User: Which surface of lactoylglutathione lyase does this 92-residue minibinder cover?

Target: MAVPAEPCGLTDEAAYGACSEPDASTKDFIFQQTMLRVKDPKKSLDFYTRVLGMILLQKFDFPTMKFSLYFLGYEDKNDIPKDKAERTPWTFSRKATLELTHNWGSENDDSQSYHNGNSDPRGFGHIGIAVPDVYKACKRFEELGVKFVKKPDDGKMKGLAFVQDPDGYWIEILNPKHMTSLAHLSSVSWTVLGT

Starting binder: SPYQYIIFFLNRAAEHLMSNLQAAKSEGRKKELQRAYAAFLQQEQQAIDNSTDKSDQAARRRAEAMVKRNMRLIQQLMDGQISQEEFIRLMQ

This is the structural model for those sequences.
Amino acid sequence: MAVPAEPCGLTDEAAYGACSEPDASTKDFIFQQTMLRVKDPKKSLDFYTRVLGMILLQKFDFPTMKFSLYFLGYEDKNDIPKDKAERTPWTFSRKATLELTHNWGSENDDSQSYHNGNSDPRGFGHIGIAVPDVYKACKRFEELGVKFVKKPDDGKMKGLAFVQDPDGYWIEILNPKHMTSLAHLSSVSWTVLGT
Amino acid sequence: SPYQYIIFFLNRAAEHLMSNLQAAKSEGRKKELQRAYAAFLQQEQQAIDNSTDKSDQAARRRAEAMVKRNMRLIQQLMDGQISQEEFIRLMQ
């Protein structure tokens, strides 16, 4: 009688071996955007600009189909081309932009909400925002009334936080310099260091 | 060029339509989405017809071909000649 195997993760060798050398044709690819559907764009724009410090790069309206798109990113507002024909290719050349999609009327429909992917059926998890100081950033977020999933000192992963935007999408707040320390402490780090 | 804008609008509108058709829970909602998209395509055709810009004729031809093809497909869907599943496949 066969005993069911316990699930296990890939070894480092298997994981890296599953990766191919990038084809030369992809050398100029960029990760250009993540799209989130939002119930109320006034609340979302306020959160991503005032709280997280993004800039609205470009807004597109499709009145006959009753929807709008909002592109946000960490850019210098003075770099935004004033001419719309020049602005569009500039916007789509920015790395790591956030696209917000608003179906007109969703803000007035009390029965409507978007699933954030963190309950059944699970899917999308979160976006991440790297900050120089997670504790300082999160202290300000608390003062601004931001909703937290995890404060920086909650649980075992100290110095990393999760907040929610107005639709409940999760946003990880992290410091890249601290992540090395977290990985060292929270994984079987002696094994990682020995390899 | 104005035709590169139209191409962008055509692509985003198609993505939006296909996503909303797959999420729609009533035939009435599906018909609203189909009619809205057909009206959008007529608007874009009018924008192409009214344009006097000659700076990017290749993009103009692409935009016209996209509108023409998508008008045919949405009309076939609205007339019941193809299923929603086939329409989505053909639009991709």

Model: Two binder helices cover a hydrophobic patch formed by the target's strand residues F60, F62, F67 and L69 and helical residues M65 and F92, alongside its polar R37, E99 and N103. All structures and binding effects here are computed rather than measured. Each variant is built on and compared with the baseline, the best design so far.

User: Binder H16 rests on target F67 and hydrogen-bonds to target N103. Does H16->N favour binding or disfavour it?

Model: It strongly favours predicted binding and becomes the baseline. N16 keeps both contacts, so a smaller polar group probably fits better. Elsewhere, binder F40 and Q43 reach target T64, while binder R12 loses a hydrogen bond to target Q33.

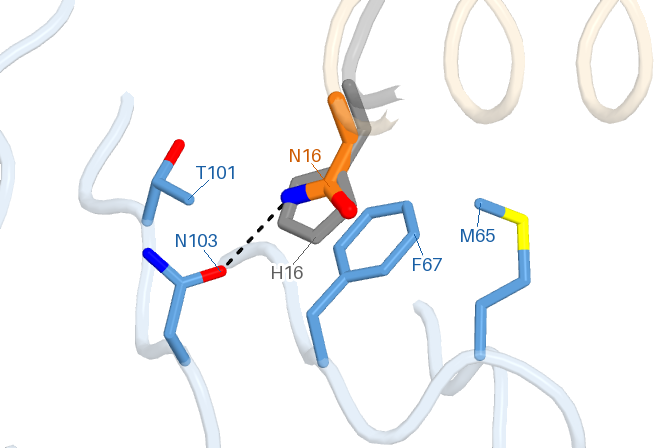
Binder H16->N, with the old side chain gray, the new one orange, and target M65, F67, T101 and N103 blue. Here and below, any dashes link polar atoms that lie close in one sampled model; the discussion ignores those that don't recur across predictions.

User: Binder A13 touches target F62 and M65, and binder F40 touches target T64 and M65. What is the net effect of A13->V + F40->L?

Model: A large predicted loss in binding. V13 adds target F67 and binder L17 reaches target M65, but L40 loses M65. Crowding at 13 or the missing ring at 40 could be responsible.

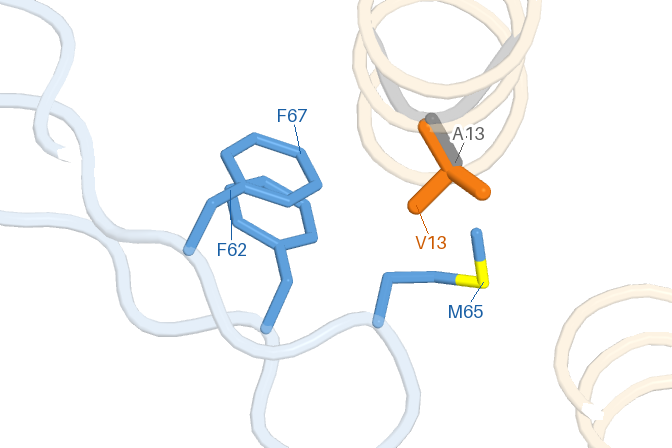
Binder A13->V beside target F62, M65 and F67.

User: Binder Y5 touches target T88 and A85, hydrogen-bonding to the latter's backbone, while binder N16 engages target F67 and N103. Does Y5->G + N16->T strengthen or weaken the complex?

Model: It is predicted to weaken it. G5 has no stable contact, and T16 keeps F67 without the N103 bond, though binder F40 gains target F62. Either loss may matter.

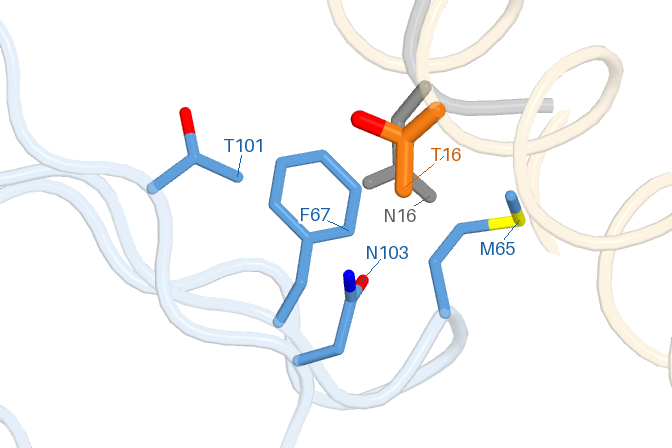
Binder N16->T beside target M65, F67, T101 and N103.

User: Does N16->L alone, replacing the binder's amide beside target F67 and N103, weaken binding?

Model: Yes, predicted binding falls sharply. Leucine touches both residues but cannot hydrogen-bond through its side chain, probably leaving N103 unsatisfied. Other contacts rearrange too, with binder R12 leaving target F62 and L69.

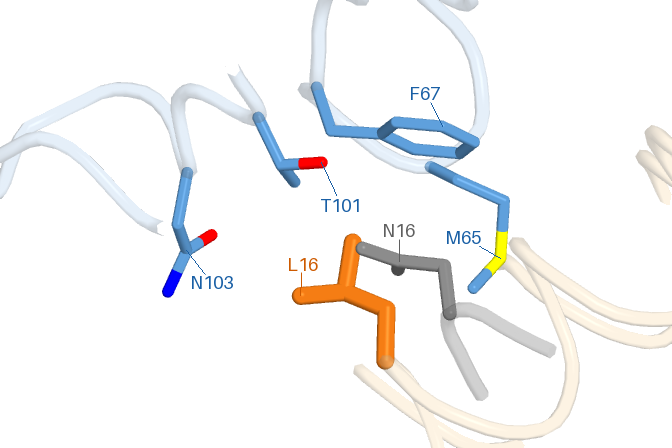
Binder N16->L beside target M65, F67, T101 and N103.

User: Binder A36 only grazes target T64 and M65, and binder Q43 hydrogen-bonds to that threonine. Does A36->M + Q43->E favour binding or disfavour it?

Model: It favours modelled binding, and both mutations join the baseline. M36 lies against target M65 and K66, while E43 keeps the T64 bond and also packs there. Methionine's longer reach plausibly buries more surface, though neither mutation is tested alone.

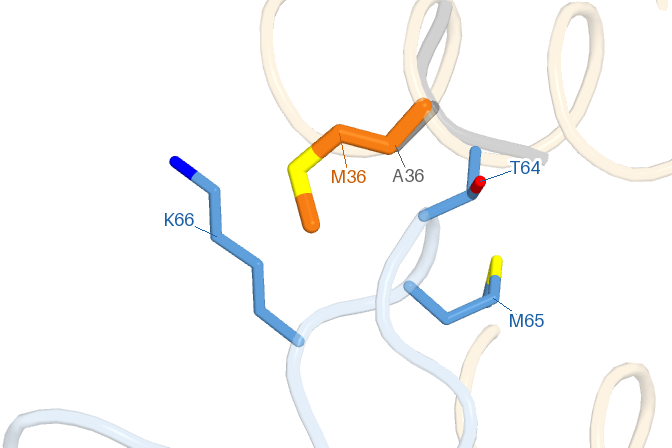
Binder A36->M beside target T64, M65 and K66.

User: Binder R12 lies on target F62 and L69 and forms a salt bridge with target E99; binder F40 covers target T64 and M65. What is the net effect of R12->K + F40->I?

Model: A large loss in computed binding. Both replacements keep those contacts, and only binder F9's contact with target F60 disappears, so the contacts explain little. The flat shapes of arginine's tip and phenylalanine's ring may matter.

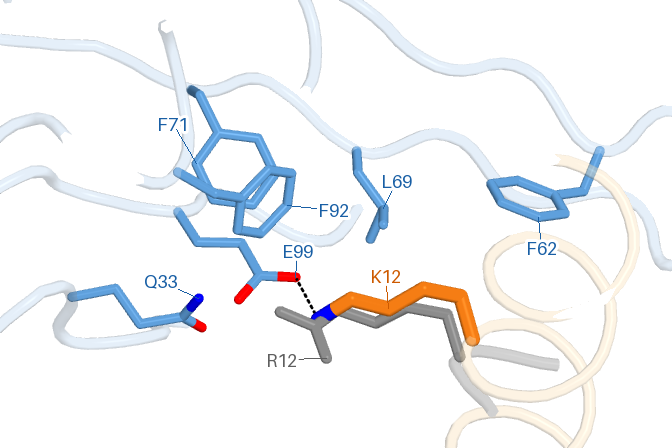
Binder R12->K among target Q33, F62, L69, F71, F92 and E99.

User: Binder L17 skims target M65, while binder M36 rests on target M65 and K66. Does L17->F + M36->Q strengthen or weaken the complex?

Model: Neither, by prediction, so the baseline stays. F17 and Q36 only brush the target, while binder F40 gains target F62. The methionine's packing may be dispensable, or its loss offset.

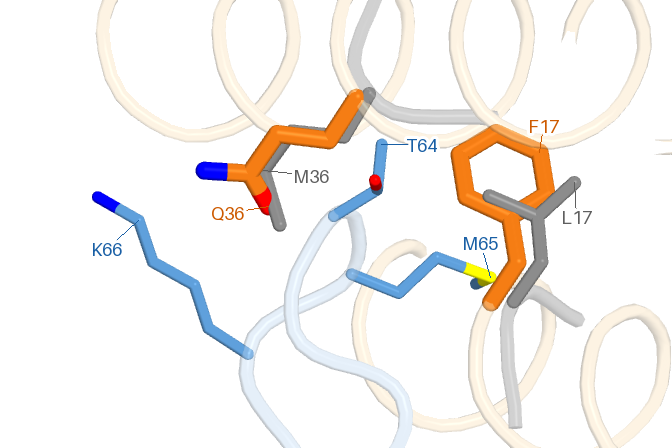
Binder L17->F + M36->Q near target T64, M65 and K66.

User: Binder N20 hydrogen-bonds to target N103. Does N20->R weaken binding?

Model: No, predicted binding looks unaffected, and N20 stays. R20 leans on N103 and bonds to the backbone of target M65, while binder A13 loses that methionine, apparently an even trade.

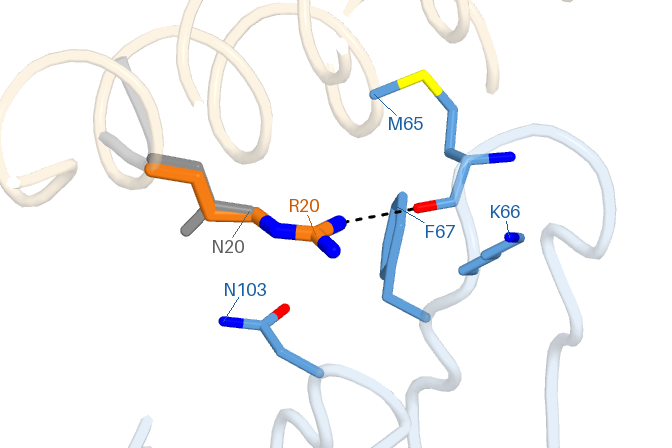
Binder N20->R beside target M65, K66, F67 and N103.

User: Binder Y5 contacts target A85, T88 and P89, and binder E43 bonds to target T64. Does Y5->L + E43->Y favour binding or disfavour it?

Model: It strongly disfavours predicted binding. L5 scarcely reaches T88, Y43 touches T64 without bonding, and the binder shifts position. Losing hydrogen bonds on both helices may loosen its seating.

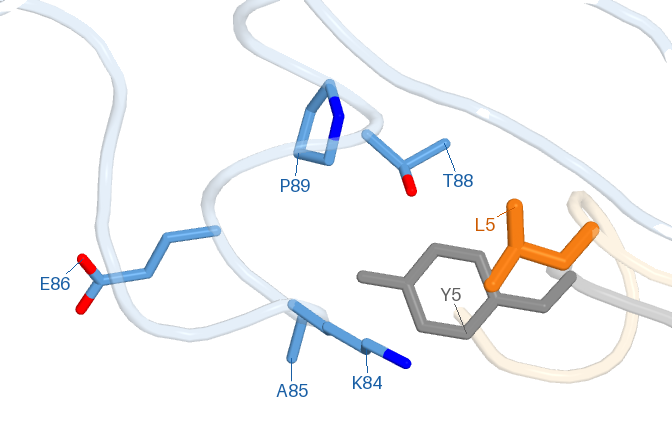
Binder Y5->L near target K84, A85, E86, T88 and P89.

User: Binder R12 pairs with target E99, and binder N20 with target N103. What is the net effect of R12->T + N20->L?

Model: A large loss in binding is expected. T12 touches target F62 and F67, and L20 touches N103, but the salt bridge and hydrogen bond are gone. Packing alone probably cannot replace them.

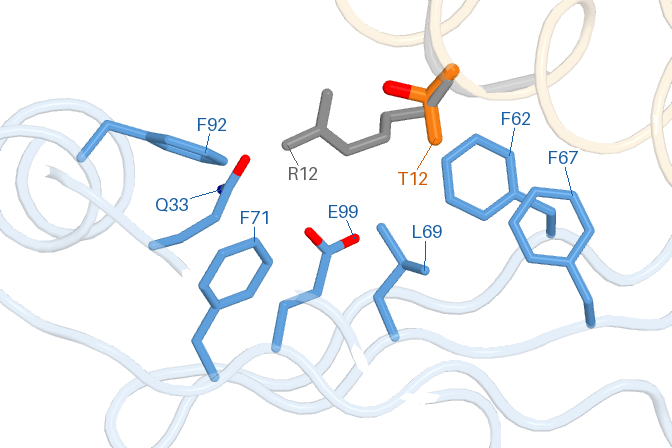
Binder R12->T among target Q33, F62, F67, L69, F71, F92 and E99.

User: Binder F8 sits against target F60 and F92, and binder F9 against target F60 and F62. Does F8->W + F9->R strengthen or weaken the complex?

Model: It strengthens the modelled complex, and both mutations enter the baseline. W8 spans target F60, F62, L69 and F92, while R9 keeps F62 and hydrogen-bonds to target D61's backbone. Binder R12 gains a bond to target T101, binder F40 reaches F62, and binder Y5 trades target A85 for F60. Broader aromatic coverage and the new bonds may both help.

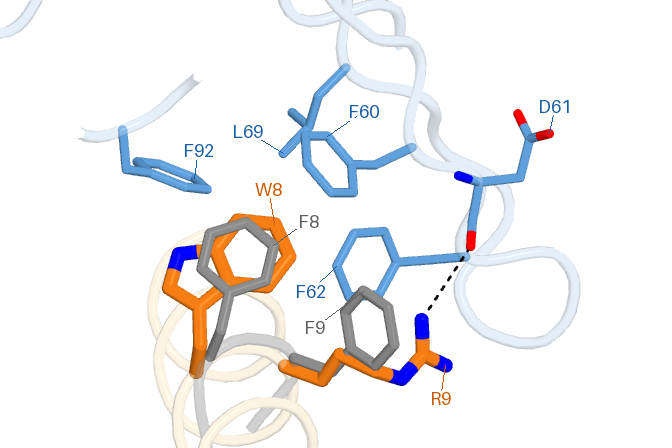
Binder F8->W + F9->R beside target F60, D61, F62, L69 and F92.

User: Binder R12 now engages target E99 and T101 while lying across target F62, F67 and L69; binder M36 meets target M65 and K66. Does R12->F + M36->T weaken binding?

Model: Yes, greatly, in the prediction. F12 contacts the hydrophobic patch without either polar link, binder W8 loses target F60, F62 and L69, and T36 makes only glancing contact. The new ring may compete with W8 for space.

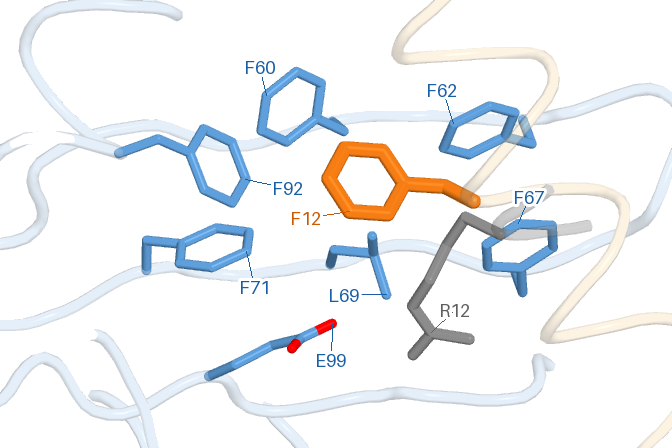
Binder R12->F among target F60, F62, F67, L69, F71, F92 and E99.

User: Binder A13 nestles against target F62 and M65, and binder E43 bonds to target T64. Does A13->L + E43->Y favour binding or disfavour it?

Model: It heavily disfavours computed binding. The binder cannot be placed reliably, so contacts offer no explanation. Both replacements are bulkier, making crowding a possibility.

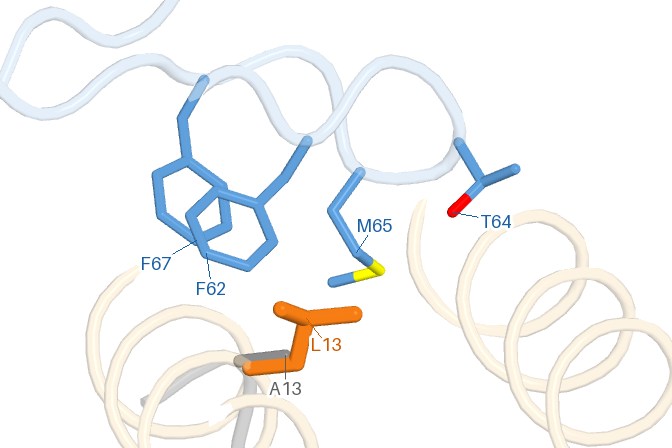
Binder A13->L with target F62, T64, M65 and F67.

User: Binder R9 engages target D61 and F62, and binder Y37 touches target M65. What is the net effect of R9->V + Y37->F?

Model: A net loss in predicted binding. V9 keeps F62 and F37 keeps M65, but the D61 backbone bond disappears, a plausible cause. Binder Y5 and F40 also lose target F60 and F62, respectively.

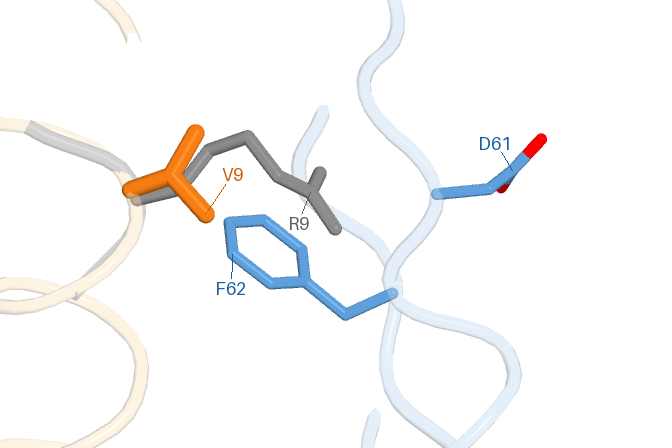
Binder R9->V beside target D61 and F62.

User: Binder N16 still meets target F67 and N103, and binder M36 meets target M65 and K66. Does N16->F + M36->I strengthen or weaken the complex?

Model: It weakens the predicted complex considerably. F16 adds M65 but loses the N103 hydrogen bond, and I36 keeps only M65. A new salt bridge from binder E32 to target K66 apparently cannot compensate.

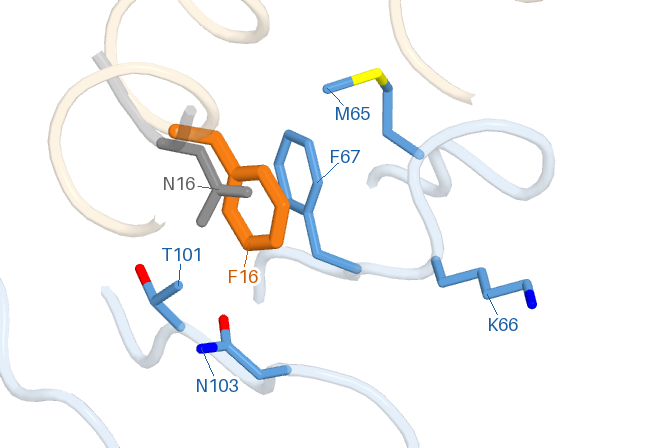
Binder N16->F beside target M65, K66, F67, T101 and N103.

User: In the baseline, binder N16 bonds to target N103, and binder E32 hardly reaches target K66. Does N16->W + E32->D weaken binding?

Model: Yes, modelled binding drops steeply. W16 touches target M65 and F67 and bonds to N103, but binder N20 loses its own N103 bond, and D32 has no lasting contact. This suggests that size matters at 16 as well as hydrogen bonding, though D32 may contribute.

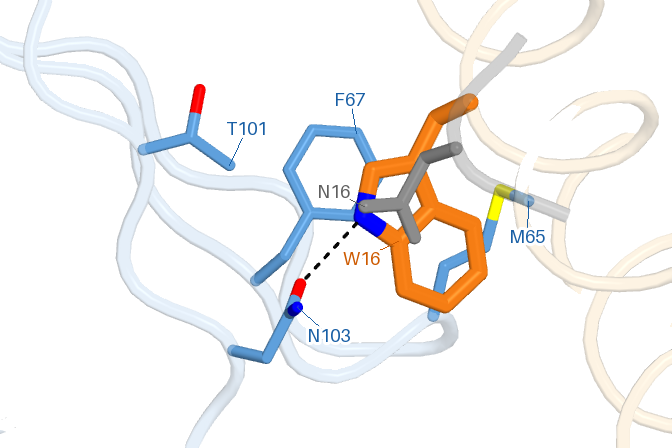
Binder N16->W beside target M65, F67, T101 and N103.

User: Which design ranks highest overall?

Model: The one carrying F8->W + F9->R + H16->N + A36->M + Q43->E. Its predicted binding is far better than the starting design's, and its interface is modelled with confidence.

Final binder: SPYQYIIWRLNRAAENLMSNLQAAKSEGRKKELQRMYAAFLQEEQQAIDNSTDKSDQAARRRAEAMVKRNMRLIQQLMDGQISQEEFIRLMQ

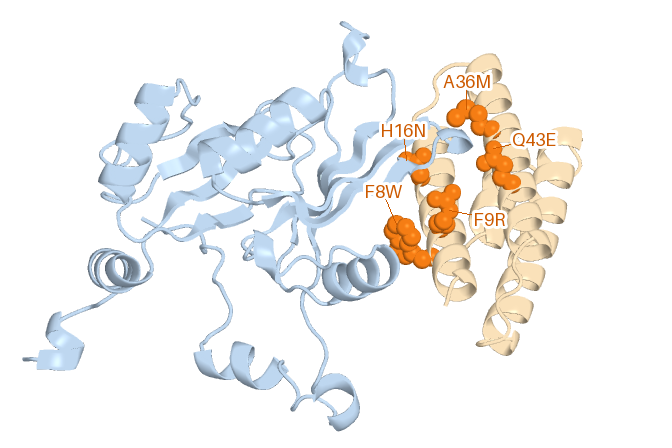
The whole final complex, with the target pale blue, the binder pale orange, and side chains that differ from the start as orange spheres.

User: What does this target want from a binder?

Model: On the binder's first helix, the predictions favour hydrophobic coverage combined with well-placed polar groups. The clearest preference, supported by single mutations, is a compact asparagine at 16 that touches target F67 and bonds to target N103. Paired mutations suggest a broad aromatic at 8 over the hydrophobic patch, arginine at 9 for target D61's backbone, arginine at 12 for target E99 and T101, and a small alanine at 13. Binder Y5 adds packing and binder S19 bonds to target R37, while position 20 accepts asparagine or arginine.

On the second helix, they favour surrounding target T64 and M65 with binder M36, Y37, F40 and a hydrogen-bonding E43, although glutamine at 36 is tolerated alongside binder F17. They argue against greasy or bulky residues at 16 and, with less certainty because the mutations come in pairs, against replacing binder R12, enlarging A13, removing the rings at 5 and 40, or placing tyrosine at 43.